# Replacements in a minibinder against Lachnospiraceae poly(A) polymerase

The target is poly(A) polymerase from Lachnospiraceae, possibly a single domain of it.

Target sequence: MKLKDNLKGNIEIMEFLEAVKRCRGDVLFQTTEGDSLNLKSQLSEYIFLASALTNDIIQRGEIIIENPADLDYIEKFVD

Starting binder: DKEERAREIFREMAEEAYEEIKELYGESVEVDDDEIIEYVVDEMIEDYRKYPFIIYGKSLRKSLFIVIILLLLELL

Predicted structure:
């Protein structure tokens, strides 16, 4: 089952990434242009962080949570 | 196979980003270019194998460029 939400506009990115590390399942970030990052990956975290610092694609992307129990960690960062 | 096709795509992405680095700095870096590109491609492939659902589209080119710069400078 897939929970699909957009990131809020003014989140603290490092706090969000720490919350992702606490999740048990995969946490995907997907753009409307076909990108998909698995935020449990360190390389994906670097790419995500660089994207957040250089453009607005983070606001147009979606977070997808594999394990519904992980919503408790992610809920405050999404709309 | 799918992994070999992914490696070709990753290499093209890394080469494009590296060319932007060279254009910005005006330097010619030979031989080491191939090692650096392959190092980055190897990291992308290992990540692709370990974590499901990773797809590097066109939207992340600038971000990949920044990550490649950081890897070249050993700041990661």
């Amino acid at each position: 089952m897939k929970l699909k939400d957009n990131l809020k506009g003014n989140i603290e990115i490092m706090e969000f990434l720490e919350a992702v590390k606490r999740c048990r399942g995969d946490v995907l970030f997907q753009t409307t242009e076909g990108d998909s990052l698995n935020l449990k990956s360190q390389l994906s975290e670097y790419i995500f962080l660089a994207s957040a610092l250089t453009n607005d694609i983070i606001q147009r992307g979606e977070i997808i949570i594999e394990n519904p129990a992980d919503l408790d960690y992610i809920e405050k960062f999404v709309d | 196979d799918k992994e070999e096709r992914a490696r070709e795509i990753f290499r093209e992405m890394a080469e494009e980003a590296y060319e932007e680095i060279k254009e910005l700095y005006g330097e010619s870096v030979e031989v080491d270019d191939d090692e650096i590109i392959e190092y980055v491609v190897d990291e992308m492939i290992e990540d692709y194998r370990k974590y499901p659902f990773i797809i590097y589209g066109k939207s992340l080119r600038k971000s990949l460029f920044i990550v490649i710069i950081l890897l070249l400078l050993e700041l990661l």

All structures and binding outcomes here are computed predictions, not measurements.

## L60E

Binder L60, in helix 3, rests against target D35, L37 and I47. With L60E, predicted target binding is diminished, and the starting design remains the incumbent. The candidate cannot be placed reliably on the target. A carboxylate is probably unwelcome between two aliphatic side chains and an aspartate.

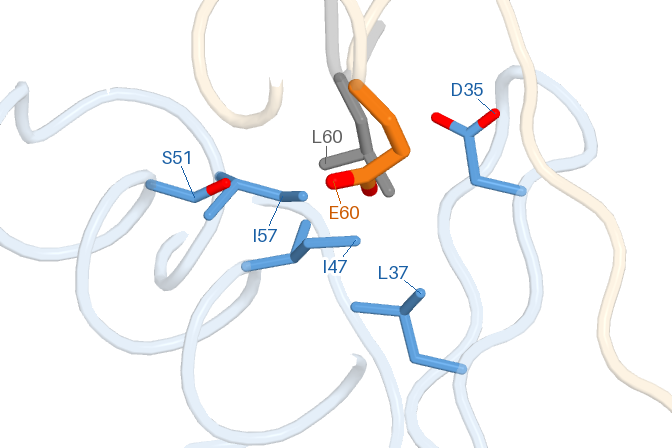
L60E, with the old side chain in gray, the new one in orange, and target residues including D35, L37 and I47 in blue. Each close-up shows one of several predicted models, with close polar atoms joined by dashes; the text goes by what most predictions agree on, which may be fewer bonds.

## I55T + K58Q + L76A

Binder loop residue I55 packs against target S36 and pairs with its backbone. In helix 3, K58 grazes target D35, while the terminal L76 touches target Y46. Per the model, these replacements probably do not alter affinity, and they are not kept. T55 retains the backbone pairing and adds hydrogen bonds to the backbone of target G34 and S36. Q58 stays peripheral, and A76 has no lasting contact. Gains and losses may cancel, or each may matter little.

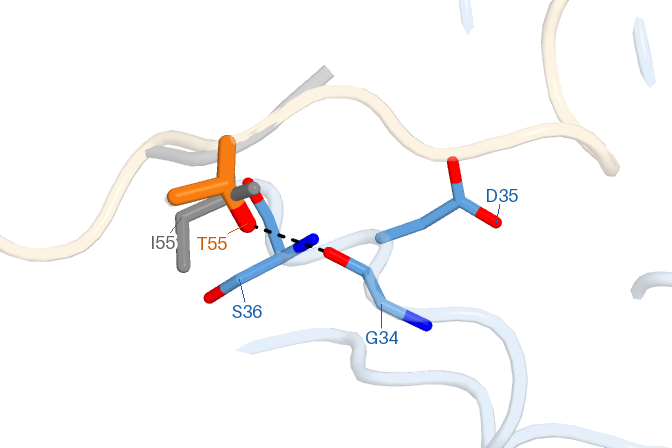
I55T beside target G34, D35 and S36.

## L76Y

The binder's last residue, a leucine lying against target Y46, becomes aromatic. L76Y yields a binder predicted to be equivalent to the incumbent, which stays. Y76 finds no steady partner, suggesting that the terminal contact is dispensable.

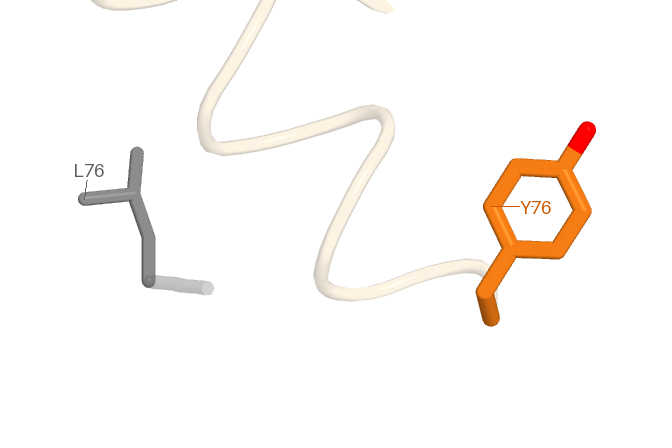
L76Y, with the old binder laid onto the new pose and no target residue near enough to draw.

## Y51F

Binder Y51, in the loop, lies against target N38, K40 and S41. In the Y51F mutant, computed binding is preserved, and the incumbent stands. F51 keeps the same partners, so the ring probably does the packing without needing the hydroxyl.

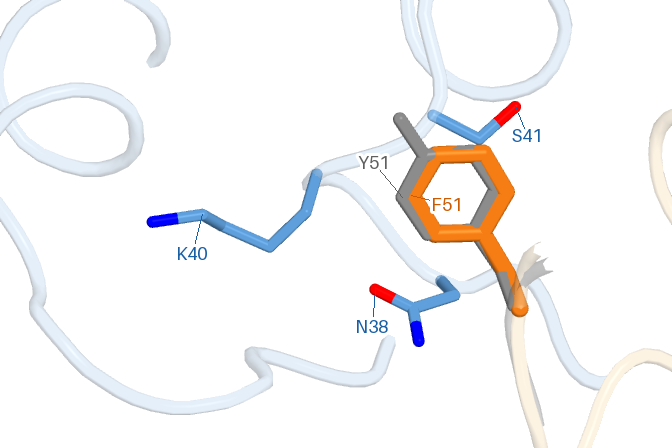
Y51F against target N38, K40 and S41.

## F53E + S59K + V67I

Binder loop residue F53 touches target L28 and makes a backbone hydrogen bond to target S36. In helix 3, S59 hydrogen-bonds to target E33 and D35, and V67 meets target Y46 and I47. The model suggests that affinity is unchanged, and the set is not adopted.

E53 hydrogen-bonds to target N38 but sits near the like charge of target D26. K59 has no stable contact, and I67 touches target Y46 and A50. The original side chains at binder positions 53 and 59 appear inessential, although new packing by binder I54 and L60 could be compensating.

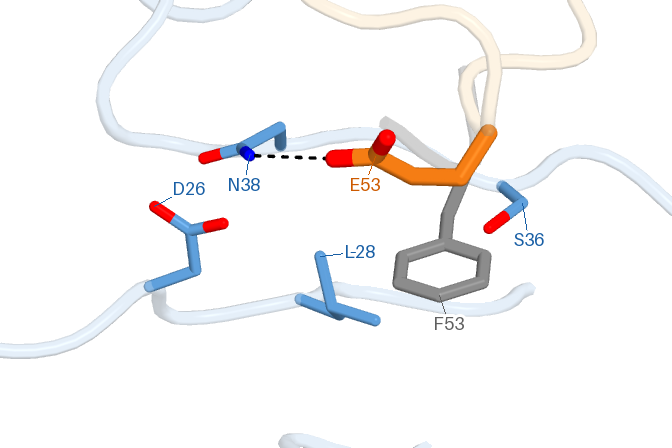
F53E among target D26, L28, S36 and N38.

## L60I

Binder L60, which contacts target D35, L37 and I47, is replaced by its β-branched isomer. The resulting binder is expected to match the incumbent, so leucine stays. I60 keeps target D35 and I47 but loses L37. Set beside L60E, this suggests that hydrophobic character matters more here than exact shape.

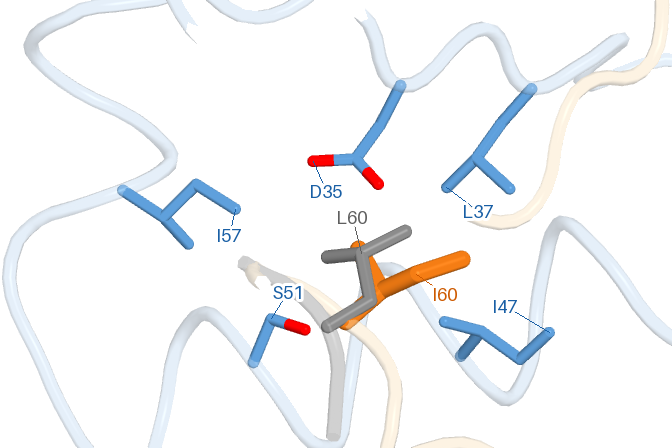
L60I with target D35, L37 and I47 nearby.

## V67I

Binder V67, against target Y46 and I47, now gains a carbon with no accompanying replacement. Modelled binding is preserved, and the incumbent is unchanged. This candidate's pose is uncertain, so contacts cannot explain the result.

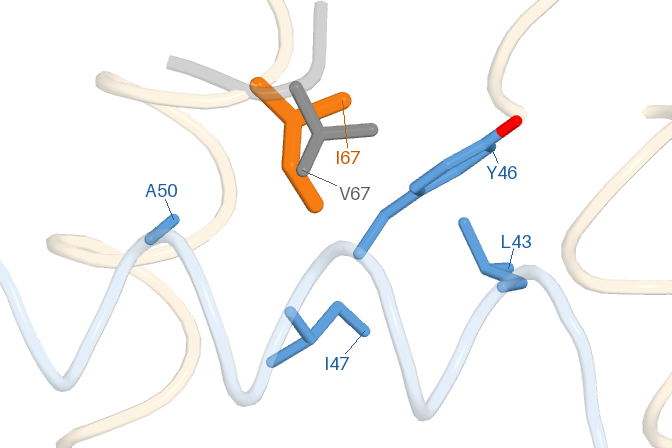
V67I near target L43, Y46, I47 and A50.

## Y51S + I55H + Y56F

Three binder loop residues change: Y51, which touches target N38, K40 and S41; I55, paired with target S36; and Y56, resting on target L37 and I47. Per the model, the combination probably lowers affinity, and it is dropped. No dependable pose emerges. Losing the ring at position 51 is a plausible cause, but the three effects cannot be separated.

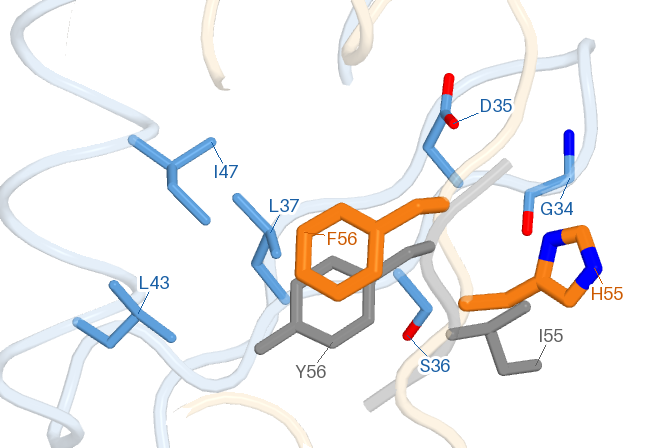
Y56F and I55H, with target residues including S36, L37 and I47.

## D47H

Binder D47, in helix 2, hydrogen-bonds to target S41 and leans on target L43. D47H yields a binder predicted to be far tighter, and this candidate becomes the incumbent.

H47 keeps the contact with target L43 and gives up the hydrogen bond. The binder loop also shifts. F53 leaves target L28 for L37 and L43, and I54 pairs backbone to backbone with target S36, while P52 and F53 lose their backbone hydrogen bonds to the target. A largely neutral ring probably suits the leucine surface better than a carboxylate, and the resettled loop may supply part of the gain.

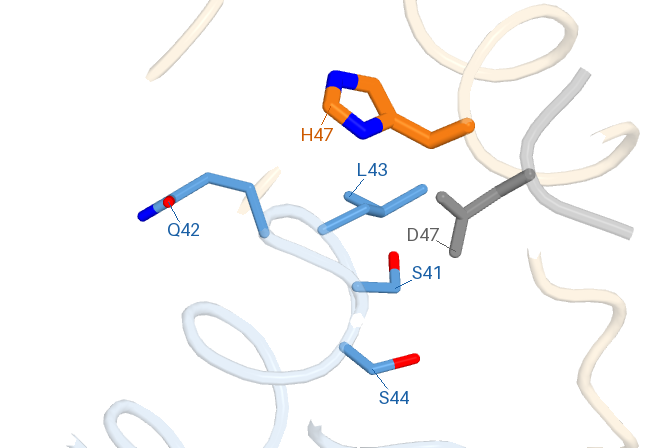
D47H beside target S41, Q42, L43 and S44.

## Y51D + I54V + K58Q

In the new incumbent, binder Y51 still lies on target N38, K40 and S41, I54 pairs with target S36, and K58 brushes target E33. Predicted binding of this mutant is diminished, and it is set aside. D51 hydrogen-bonds to target N38 but no longer packs against K40, while V54 and Q58 behave like their predecessors. Suspicion again falls on the lost ring, though that change is not isolated.

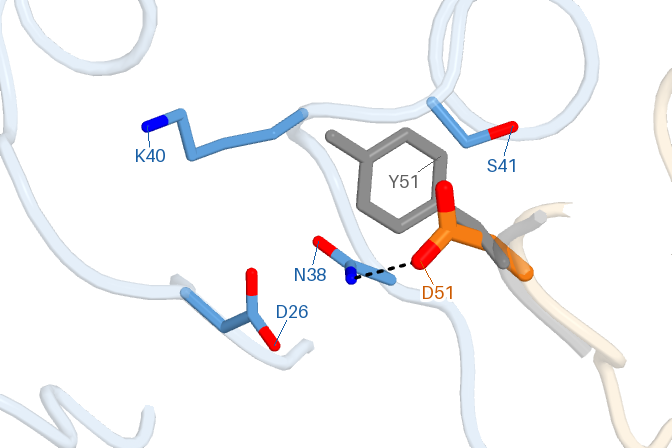
Y51D among target D26, N38, K40 and S41.

## I54A + S59P + L60A

Binder I54 pairs with target S36, S59 now touches target I57, and L60 sits on target D35 and L37. The model indicates a large fall in affinity, so the incumbent holds. The candidate has no trustworthy pose. The alanines remove hydrophobic bulk and proline may disturb the start of helix 3, and either could contribute.

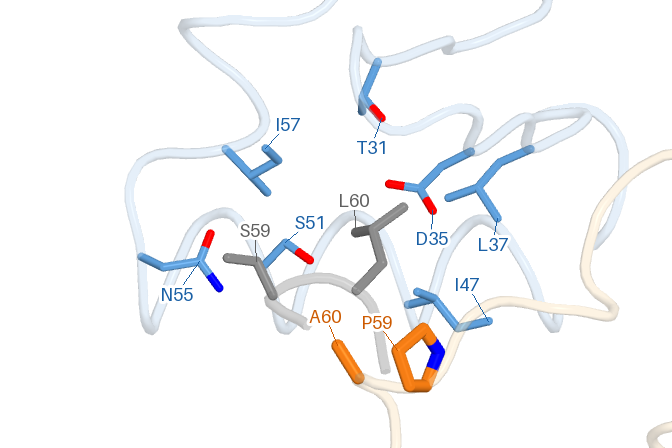
L60A and S59P, with the variant laid onto the earlier pose near target D35, L37 and I57.

## G57S

Binder G57 ends the loop before helix 3 and makes a backbone hydrogen bond to target D35. G57S yields a much looser binder in the prediction and is rejected. Its placement on the target is unresolved. The turn may need a backbone shape, or a close approach, that glycine alone allows easily.

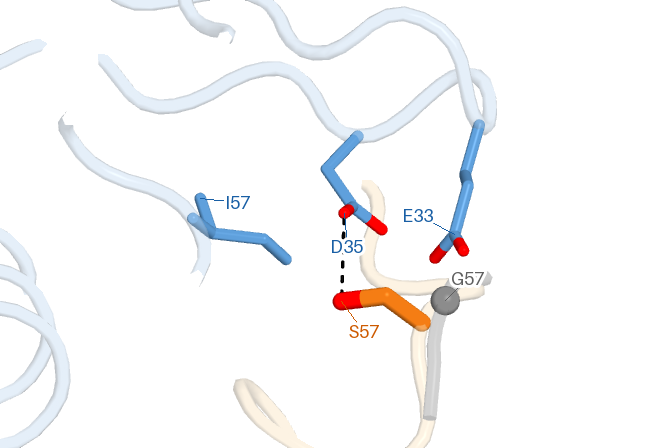
G57S near target E33, D35 and I57.

## G57V

The same binder glycine, bonded to target D35, becomes valine. Computed binding is diminished, and glycine stays. V57 only grazes target D35 and L37, the hydrogen bond is gone, and binder M44 loses target L43. Both a polar and a nonpolar side chain cost something, which supports a need for glycine, though the contacts do not explain why serine costs more.

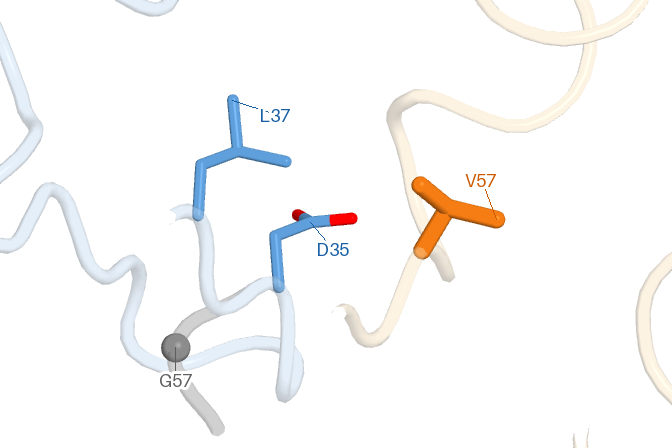
G57V by target D35 and L37, with the old binder laid onto the new pose.

## F53L + I54V + Y56R

In the binder loop, F53 touches target L37 and L43, and I54 pairs with target S36. Y56 now rests on target G34, with a backbone hydrogen bond to target D35. Per the model, the set probably boosts affinity, and it joins D47H in the incumbent.

L53 keeps only target L43, while V54 and R56 retain the earlier contacts, so no new contact explains the gain. Arginine may complement the acidic target E33 and D35, or leucine may fit more easily, but no single replacement can be credited.

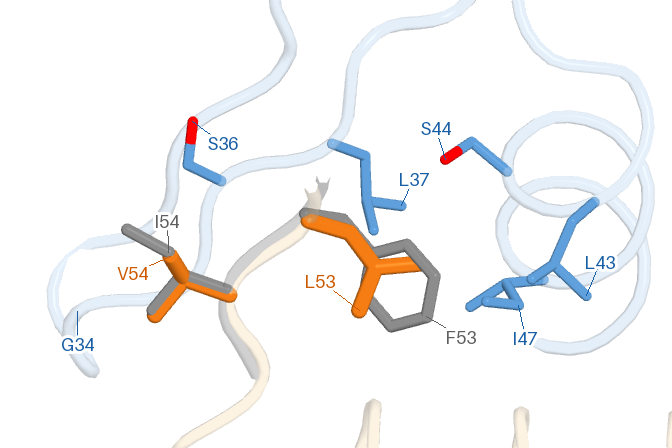
F53L and I54V, with target residues including S36, L37 and L43.

## Y51F + R56M + L64Y

Binder Y51 covers target N38, K40 and S41, R56 meets target G34 and D35, and L64, in helix 3, sits against target I47. These replacements yield a binder expected to be far looser, and none is kept. No reliable pose is found. Since Y51F is neutral in the starting design, crowding by Y64 or loss of the R56 charge is the likelier cause.

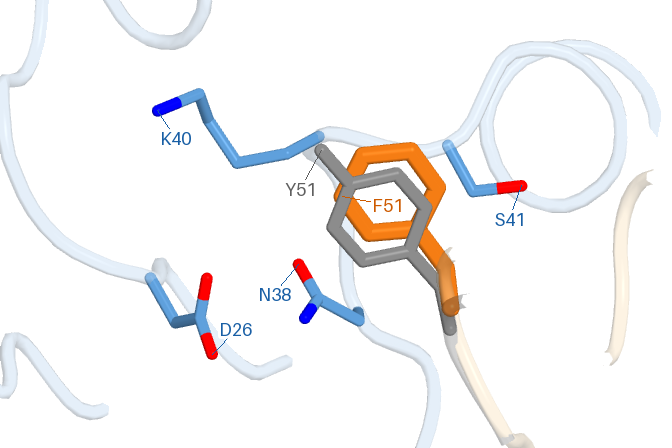
Y51F beside target D26, N38, K40 and S41.

## H47Y + G57R + S63N

Binder H47 touches target L43, and G57 bonds to target D35. In helix 3, S63 fits against target A50 and S51, hydrogen-bonding to the latter's side chain and backbone. Predicted binding is sharply diminished, and the incumbent remains. The model settles on no clear pose. Losing G57 could suffice, given the serine and valine results, so the other two replacements cannot be judged.

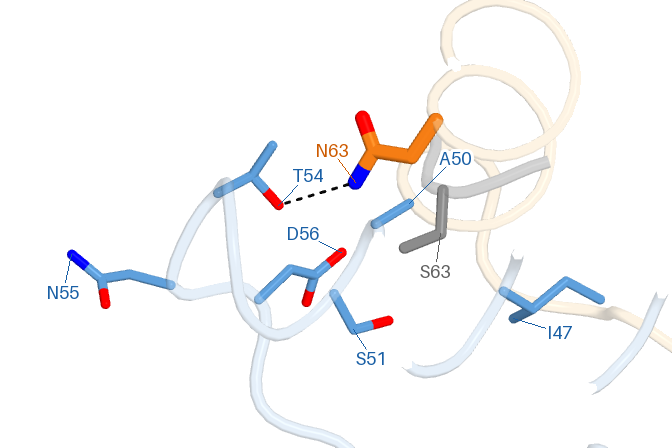
S63N among target residues including A50, S51 and T54.

## D47H + F53L + I54V + Y56R

The best design overall carries these four replacements and is predicted to bind far better than the start, with a confidently modelled interface.

Final binder: DKEERAREIFREMAEEAYEEIKELYGESVEVDDDEIIEYVVDEMIEHYRKYPLVIRGKSLRKSLFIVIILLLLELL

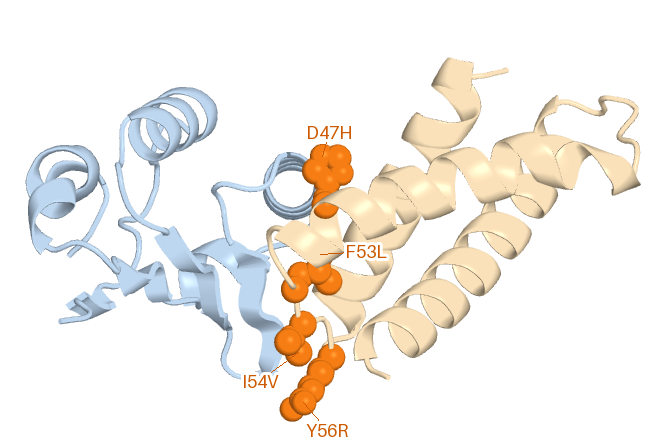
The final complex, with the target in pale blue, the binder in pale orange, and side chains that differ from the start as orange spheres.

The predictions favor a binder that covers target L37, L43, Y46 and I47 with mostly nonpolar side chains. Binder M44, H47 and L53 gather on target L43, and histidine in place of aspartate at position 47 is the only gain traced to a single replacement. Binder helix 3 contributes L60, L64 and V67, with isoleucine tolerated at 60 and 67 in the starting design. Its small, polar S63 bonds to target S51, though that residue is never varied alone.

Along target G34 to S36, the predictions favor backbone hydrogen bonds from binder positions 54, 56 and 57, with glycine at 57 and possibly a positive charge at 56. An aromatic ring at binder position 51 appears to suit target N38, K40 and S41, while position 76 seems free to vary. The clearest things to avoid in the binder are a side chain at 57, glutamate at 60 and a return to aspartate at 47. On the weaker evidence of combined replacements, the predictions also disfavor small polar residues at 51, S59P together with L60A, and R56M together with L64Y.